User: The target is a CsbD family protein from a Tissierellia bacterium. Its site is mostly helical, with aromatic and other nonpolar side chains among lysines and glutamates.

Target: MGDKVENKFDQAKGWMKEKWGWLTDDDFLEMEGKAEKIKAKVKDHYGDAKWEAEYDEFTREYPEYK

Starting minibinder: MSPLDRMLDILEDILDELEELNRRGGGKKSKKKEEALARARQEQQEIREELEETGEETSERIRIRLIALFIIIMSIIQALA

The two are predicted to dock like this:
């Protein structure tokens, strides 16, 4: 993966931690289950229905990215 | 420039680079990824339009959409790795 993508992604992670104060470094660790900690915290914070309303549309069309 | 506009700019730059990397990869796998990237770019543009129309930096919907887009892009990065 190119250095430009990694640098920009790190910037996005830092920005997200600043603006969503309930996210931590551990939530962004690449793990089996593809960001399951972030998904769980978003669902806890906003509610399952609101999260699934925005996420399910994409994963329905592209299930390999679920 | 709003703080959410900055995040949208970062994600746009990532999408630009991913589209270039995917194009260099070629093949049928790259076309399926190309379609996923185009959908992610569409989502990024829709979020920016919603932010511009409402002007609401604290909108829960915009914030949830941004987190969802971030995770989708992360998944695409992993698929291109």
């Amino acid at each position: 993966m190119g250095d430009k993508v990694e640098n920009k992604f790190d910037q996005a992670k830092g920005w997200m931690k600043e603006k969503w104060g309930w996210l931590t470094d551990d939530d962004f660790l690449e793990m089996e289950g593809k960001a399951e900690k972030i998904k769980a915290k978003v669902k806890d914070h906003y509610g399952d229905a609101k999260w699934e309303a925005e996420y399910d549309e994409f994963t329905r069309e592209y299930p390999e990215y679920k | 420039m709003s703080p959410l506009d900055r995040m949208l700019d970062i994600l746009e730059d990532i999408l630009d680079e991913l589209e270039e990397l995917n194009r260099r990869g070629g093949g049928k796998k790259s076309k399926k990824k190309e379609e996923a990237l185009a959908r992610a770019r569409q989502e990024q543009q829709e979020i920016r339009e919603e932010l511009e129309e409402t002007g609401e930096e604290t909108s829960e919907r915009i914030r949830i959409r941004l987190i969802a887009l971030f995770i989708i892009i992360m998944s695409i990065i992993q698929a291109l790795a």

How do they meet?

Advisor: All structures and binding effects here are inferred by computation, not observed. Binder helix 3 runs across the site, helix 1 lies along the target's N-terminal stretch, and helix 2 meets its C-terminal end.

User: Binder Ile77, in helix 3, touches target Met1, Val5 and Phe9. True or false: p.Ile77Ala changes binding very little.

Advisor: False; predicted binding improves, and the mutation is kept. Ala77 retains target Met1 and Phe9, while binder Ile73 now reaches Phe9 too. The smaller side chain may let the helix settle closer.

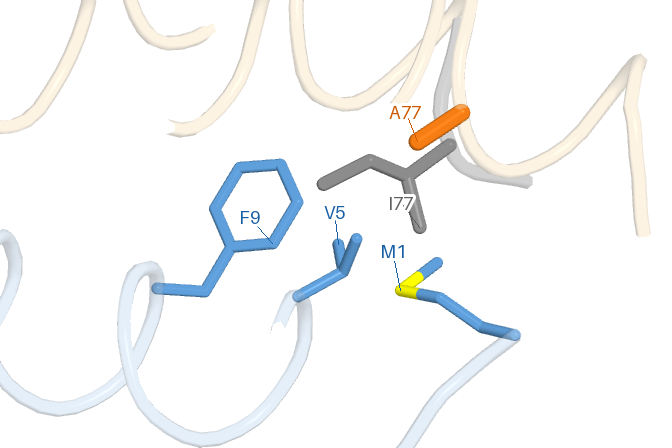
Binder p.Ile77Ala is shown with the old side chain gray, the new one orange, and target Met1, Val5 and Phe9 blue. These views use one predicted model apiece and draw its polar contacts as dashes; the description keeps to bonds found in a majority of the models.

User: Binder Glu60 pairs with target Lys50, Ile67 nestles among target Met16, Trp20, Val42 and Trp51, and terminal Ala81 grazes target Met1. Is p.Glu60Asp + p.Ile67Pro + p.Ala81Thr a stronger binder?

Advisor: No, it is predicted to be far weaker. No reliable binding arrangement emerges, probably because proline disrupts helix 3.

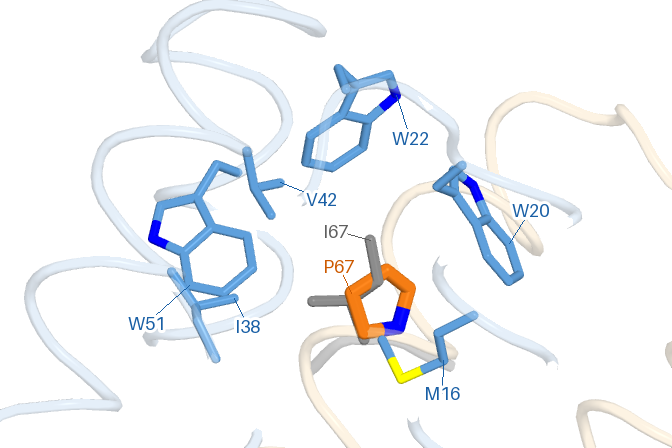
Binder p.Ile67Pro appears with target Met16, Trp20, Val42 and Trp51.

User: Binder Met7 touches target Ala12 and Met16, while Arg63 meets target Trp20 and the Lys19 backbone. Does p.Met7Leu + p.Glu60Asp + p.Arg63Gln weaken or strengthen association?

Advisor: It strengthens the modelled association, and all three carry forward. Leu7 adds target Trp20, Asp60 keeps the salt bridge, and Gln63 hydrogen-bonds to target Trp20 and Tyr46. Better engagement of these rings may explain the shared gain.

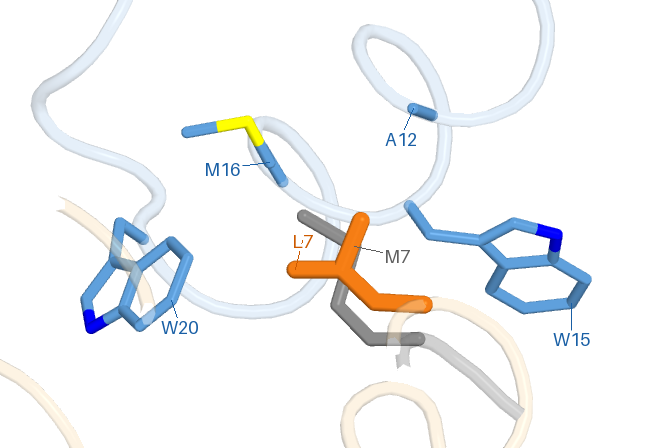
Binder p.Met7Leu appears with target Ala12, Met16 and Trp20.

User: In binder helix 1, Pro3 and Arg6 touch target Trp15, and Glu17 meets target Lys4 and Val5. Any binding benefit from p.Pro3Val + p.Arg6Lys + p.Glu17Pro?

Advisor: No predicted benefit, no harm, so none is kept. Val3 adds target Glu18 and Lys19, perhaps offsetting lost salt bridges to target Lys4 and Lys8.

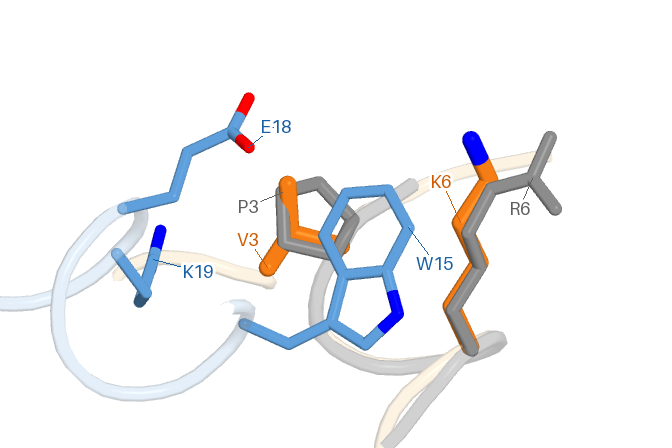
Binder p.Pro3Val + p.Arg6Lys appears with target Trp15, Glu18 and Lys19.

User: Binder Arg61 pairs with target Glu54, Ile67 touches target Met16, Trp20 and Val42, and Ala68 meets target Tyr55. True or false: p.Arg61Ile + p.Ile67Val + p.Ala68Leu changes binding very little.

Advisor: False; predicted binding deteriorates. Leu68 reaches more aromatic rings, but Ile61 cannot form the salt bridge and Val67 loses target Met16. Any of these could contribute.

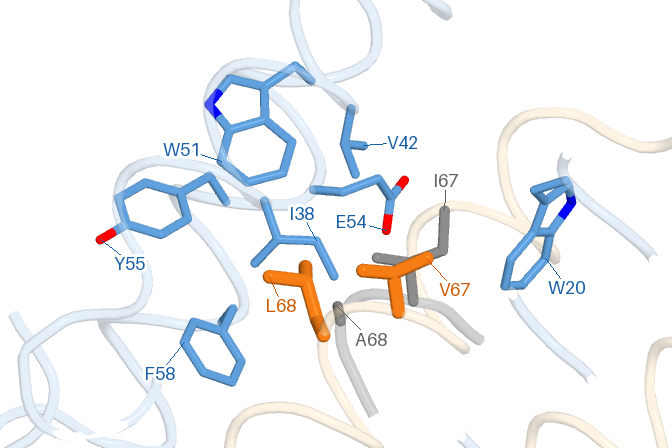
Binder p.Ile67Val + p.Ala68Leu appears with target Trp20, Val42, Trp51 and Tyr55.

User: Is the candidate with only p.Ala68Leu, beside target Tyr55, a stronger binder?

Advisor: No, it is computed to be weaker. Leu68 adds target Trp51 and Phe58, but binder Ala36, Leu69 and Ile72 lose contacts, suggesting that its bulk shifts the surrounding packing.

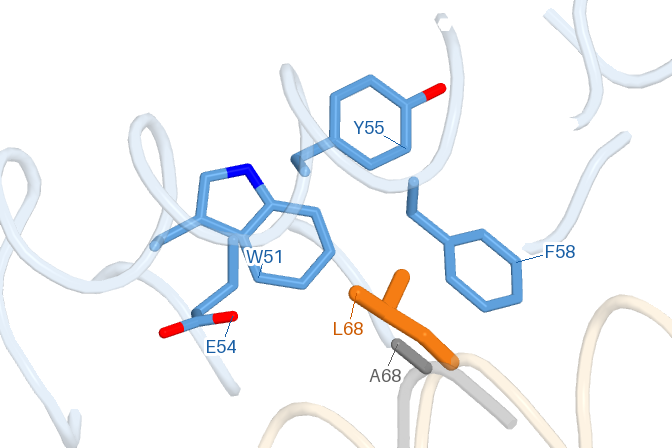
Binder p.Ala68Leu appears with target Trp51, Tyr55 and Phe58.

User: Binder Ile10 touches target Lys8, Gln11, Ala12 and Trp15, while Met74 touches target Phe9. Does p.Ile10Thr + p.Ala68Leu + p.Met74Phe weaken or strengthen association?

Advisor: It strengthens predicted association, making this the best design so far. Thr10 hydrogen-bonds to target Trp15, and Phe74 spreads across target Met1, Phe9, Met31 and Glu32. Since Leu68 alone is unfavorable, the gain presumably depends on one or both of its companions.

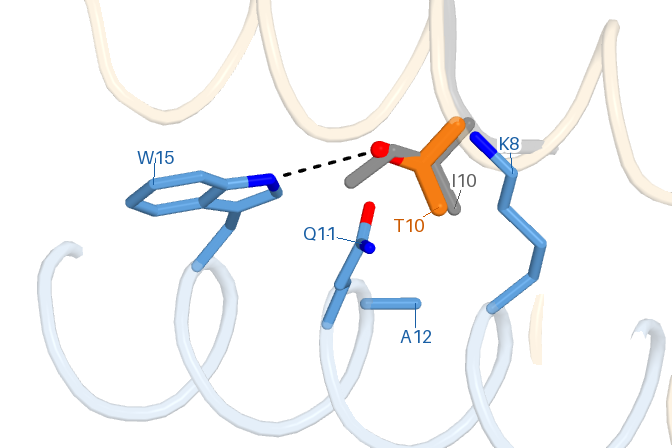
Binder p.Ile10Thr appears with target Lys8, Ala12 and Trp15.

User: Given those contacts of binder Phe74, any binding benefit from p.Phe74Tyr?

Advisor: Neither benefit nor harm is predicted, so Phe74 stays. Tyr74 keeps only target Phe9 and Met31, suggesting that a ring against these residues is enough.

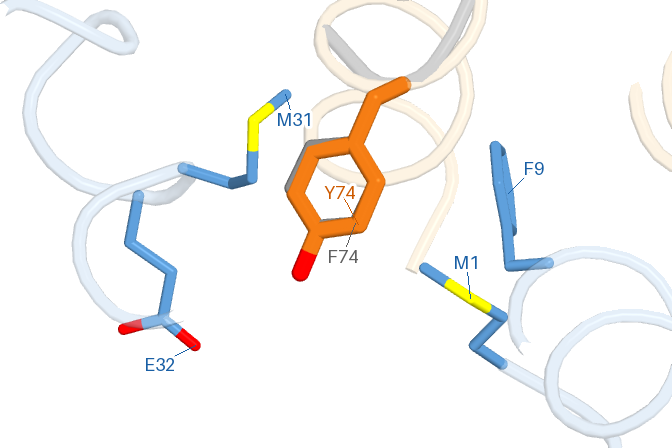
Binder p.Phe74Tyr appears with target Met1, Phe9, Met31 and Glu32.

User: Binder Ile72 rests against target Phe58, Tyr62 and Tyr65; binder Ser30 and Leu80 make no lasting contact. True or false: p.Ser30Ala + p.Ile72Ala + p.Leu80Ile changes binding very little.

Advisor: False; modelled binding deteriorates. Ala72 loses target Tyr62 and probably underfills this aromatic patch, though the other mutations could act indirectly.

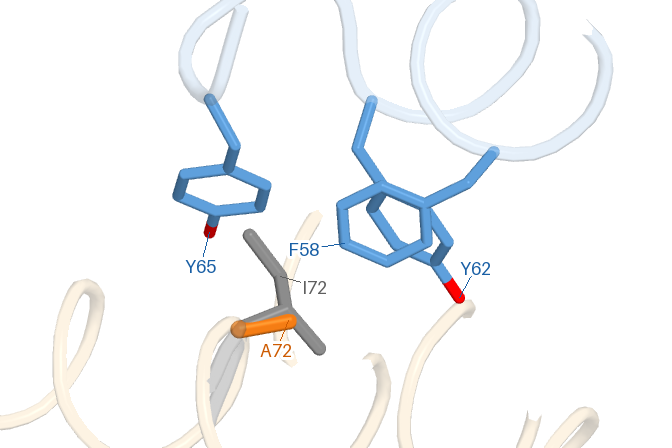
Binder p.Ile72Ala appears with target Phe58, Tyr62 and Tyr65.

User: Binder Arg39, in helix 2, touches target Tyr62 and hydrogen-bonds to the target's Glu61 backbone. Is p.Arg39Lys a stronger binder?

Advisor: No, it is expected to bind about as well, and Arg39 stays. Lysine, also long and positive, preserves both interactions.

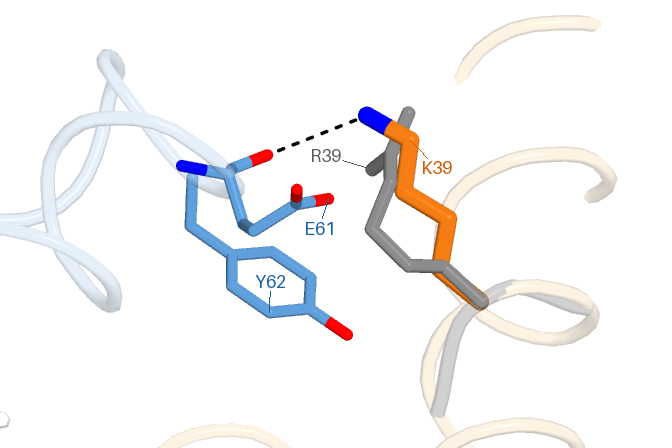
Binder p.Arg39Lys appears with target Glu61 and Tyr62.

User: Binder Ser75, like Ile72, touches target Tyr65, while binder Lys33 has no regular target partner. Does p.Lys33Asn + p.Ile72Ala + p.Ser75Leu weaken or strengthen association?

Advisor: It weakens predicted association. Ala72 keeps its aromatic neighbors and Leu75 still meets Tyr65, but binder Phe74 loses target Met1. Alanine's smaller surface is again a possible cause, though not an isolated one.

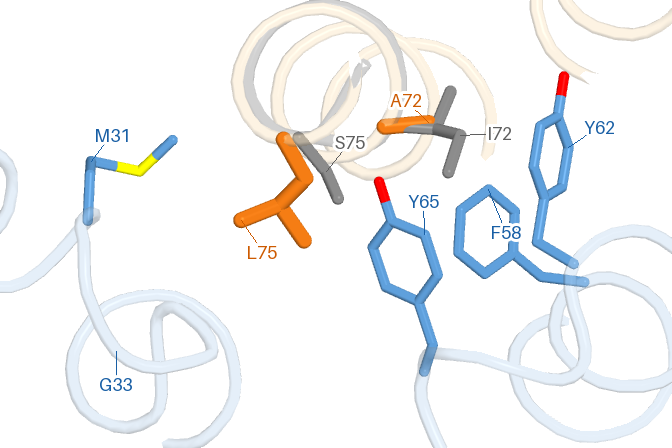
Binder p.Ile72Ala + p.Ser75Leu appears with target Phe58, Tyr62 and Tyr65.

User: Binder Leu4 touches target Lys19 and Trp20, and Ala36 grazes target Tyr62. Binder Phe70 sits among target Phe9, Ala12, Lys13, Met16, Phe28 and Met31. Any binding benefit from p.Leu4Trp + p.Ala36Ile + p.Phe70Trp?

Advisor: None; it is a large predicted liability. Trp4 keeps its partners and Ile36 adds target Glu64, but Trp70 loses target Ala12, Lys13 and Met31. Tryptophan may be too big for that pocket.

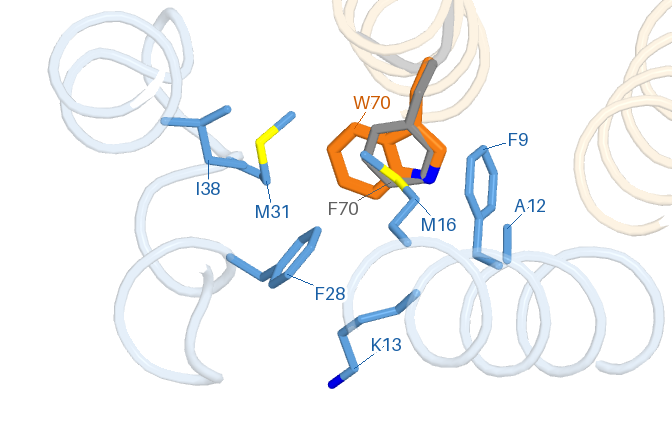
Binder p.Phe70Trp appears with target Phe9, Met16, Phe28 and Met31.

User: Binder Ile73 and Ser75 touch target Phe9 and Tyr65 respectively, and binder Glu50 lacks a consistent contact. True or false: p.Glu50Asp + p.Ile73Leu + p.Ser75Leu changes binding very little.

Advisor: False; computed binding deteriorates. Both leucines keep those partners, and Leu75 adds target Lys34. Binder Arg39 loses its hydrogen bond, but the contacts offer no clear explanation.

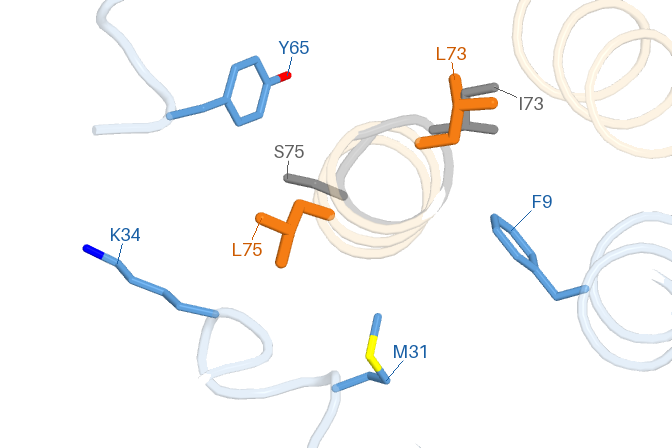
Binder p.Ile73Leu + p.Ser75Leu appears with target Phe9, Lys34 and Tyr65.

User: Binder Arg39 meets target Glu61 and Tyr62, Asp60 pairs with target Lys50, and Phe70 occupies its pocket. Is p.Arg39Tyr + p.Asp60Trp + p.Phe70Ile a stronger binder?

Advisor: No, it is predicted to be much weaker. Tyr39 loses the hydrogen bond, Trp60 loses the salt bridge, and Ile70 reaches only target Met16. Lost polar pairing and an underfilled pocket probably combine.

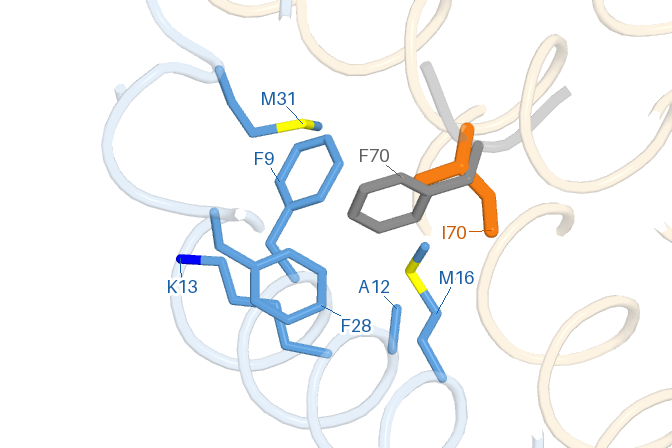
Binder p.Phe70Ile appears with target Phe9, Met16 and Phe28.

User: Binder Arg6 touches target Trp15, Ile14 touches target Lys8 and Phe9, and Gln78 touches target Glu32. Does p.Arg6Met + p.Ile14Tyr + p.Gln78Trp weaken or strengthen association?

Advisor: It greatly weakens modelled association. Trp78 reaches target Phe9, while binder Tyr14 and Ile73 lose it. The larger rings may disturb packing around that residue.

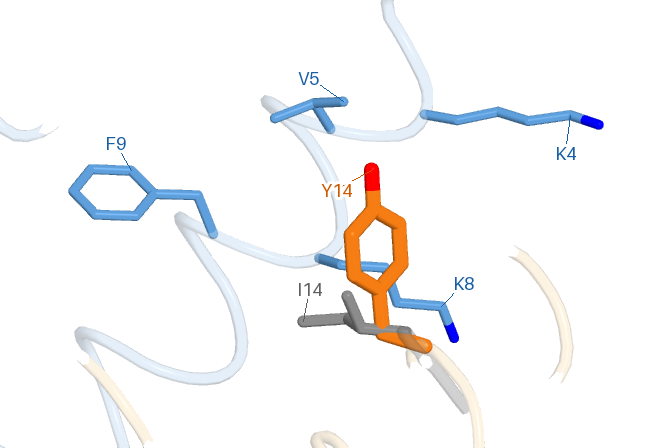
Binder p.Ile14Tyr appears with target Val5, Lys8 and Phe9.

User: Binder Leu4 meets target Lys19 and Trp20, Arg61 pairs with target Glu54, and Phe74 covers the patch around target Phe9 and Met31. Any binding benefit from p.Leu4Tyr + p.Arg61Leu + p.Phe74Leu?

Advisor: None; it is a predicted liability. Tyr4 keeps its partners, but Leu61 forfeits the salt bridge and Leu74 retains only Phe9. Either loss could matter.

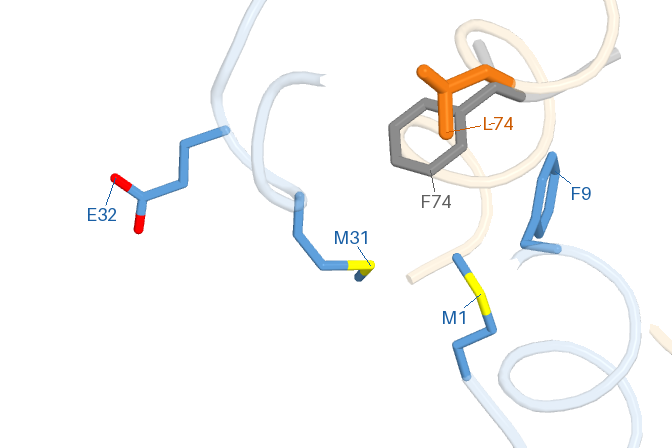
Binder p.Phe74Leu appears with target Met1, Phe9, Met31 and Glu32.

User: Binder Ile71 lies against target Ala35 and Tyr65. True or false: compared with the best design so far, p.Ile71Asp changes binding very little.

Advisor: False; predicted binding deteriorates sharply. Asp71 hydrogen-bonds to Tyr65 but loses Ala35, and binder Ile64 and Ile67 also lose contacts. Burying a charge probably costs more than the hydrogen bond repays.

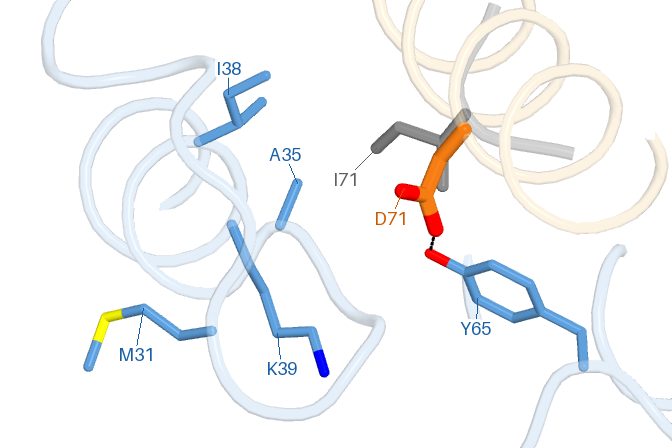
Binder p.Ile71Asp appears with target Ala35, Ile38 and Tyr65.

User: Binder Arg6 lies on target Trp15, Ala36 skims target Tyr62, and Phe70 fills its pocket. Is p.Arg6Ser + p.Ala36His + p.Phe70Leu a stronger binder?

Advisor: No, it is computed to be far weaker. Ser6 keeps Trp15 and His36 hydrogen-bonds to target Glu64, but Leu70 loses target Ala12, Lys13 and Phe28. Leucine probably fills the pocket less well than a flat ring.

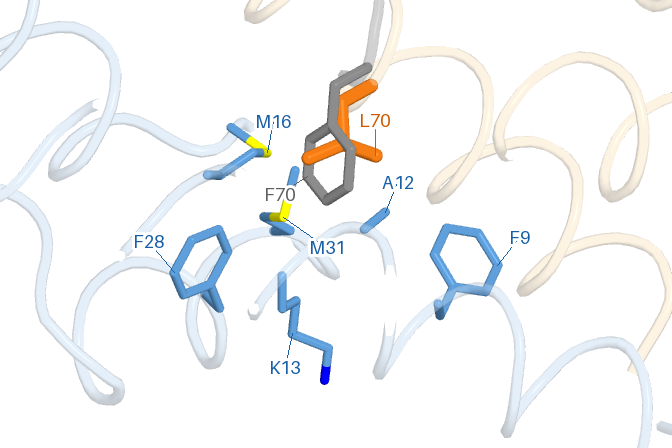
Binder p.Phe70Leu appears with target Ala12, Lys13, Met16 and Phe28.

User: Binder Ile67 touches target Met16, Trp20 and Val42. Does p.Ile67Val alone weaken or strengthen association?

Advisor: It is predicted to do neither, so Ile67 stays. Valine, also branched and nonpolar, keeps the same partners, which apparently suffices even though binder Gln63 loses target Trp20.

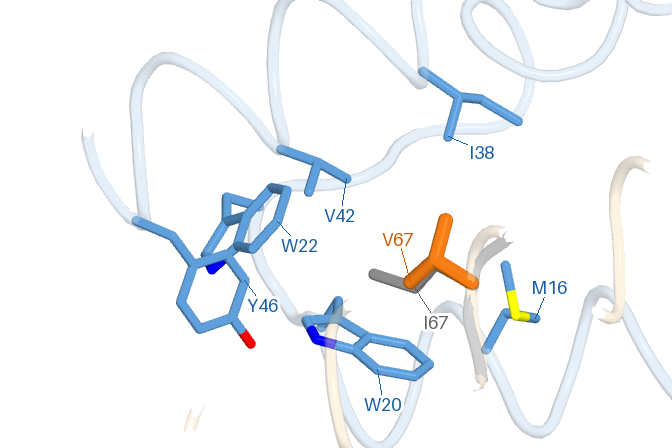
Binder p.Ile67Val appears with target Met16, Trp20 and Val42.

User: Which design is best overall?

Advisor: It carries p.Met7Leu + p.Ile10Thr + p.Glu60Asp + p.Arg63Gln + p.Ala68Leu + p.Met74Phe + p.Ile77Ala. It is predicted to bind far better than the start, with a confidently modelled interface.

Final sequence: MSPLDRLLDTLEDILDELEELNRRGGGKKSKKKEEALARARQEQQEIREELEETGEETSDRIQIRLILLFIIIFSIAQALA

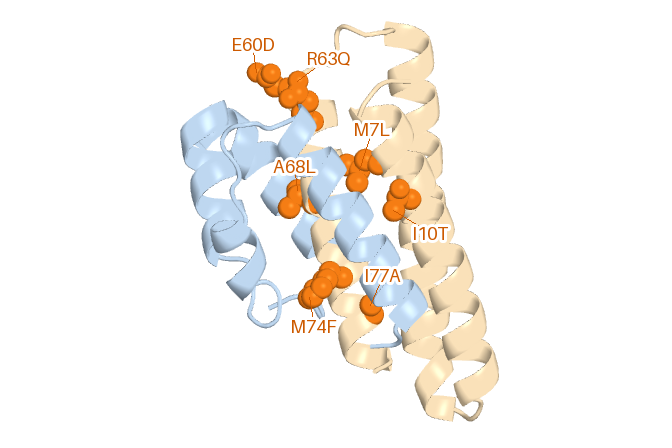
The final complex shows the target in pale blue and the binder in pale orange, with mutated side chains as orange spheres.

User: What does this target want from a binder?

Advisor: The predictions favor a closely fitted nonpolar face on binder helix 3. That means phenylalanine at 70 in the pocket by target Met16 and Phe28, phenylalanine or tyrosine at 74 against target Phe9 and Met31, isoleucine or valine at 67, isoleucine at 71 and 72, and a small alanine at 77. Binder Ile64 also makes broad contact but is untested, and the evidence at 70 and 72 comes only from combined mutations.

Around that face, the favored design sets Leu7 and Ile14 against the target's N-terminal helix. It has hydrogen bonds from Thr10, Gln63 and Arg39, where lysine also serves, and salt bridges from Asp60 and Arg61 to target Lys50 and Glu54.

The predictions argue against a negative charge at binder position 71 and against Leu68 on its own. Less directly, they disfavor proline within helix 3, replacing Phe70, shrinking Ile72, leucine at 75, and large rings at 14 and 78. Added bulk can create new contacts while displacing useful ones.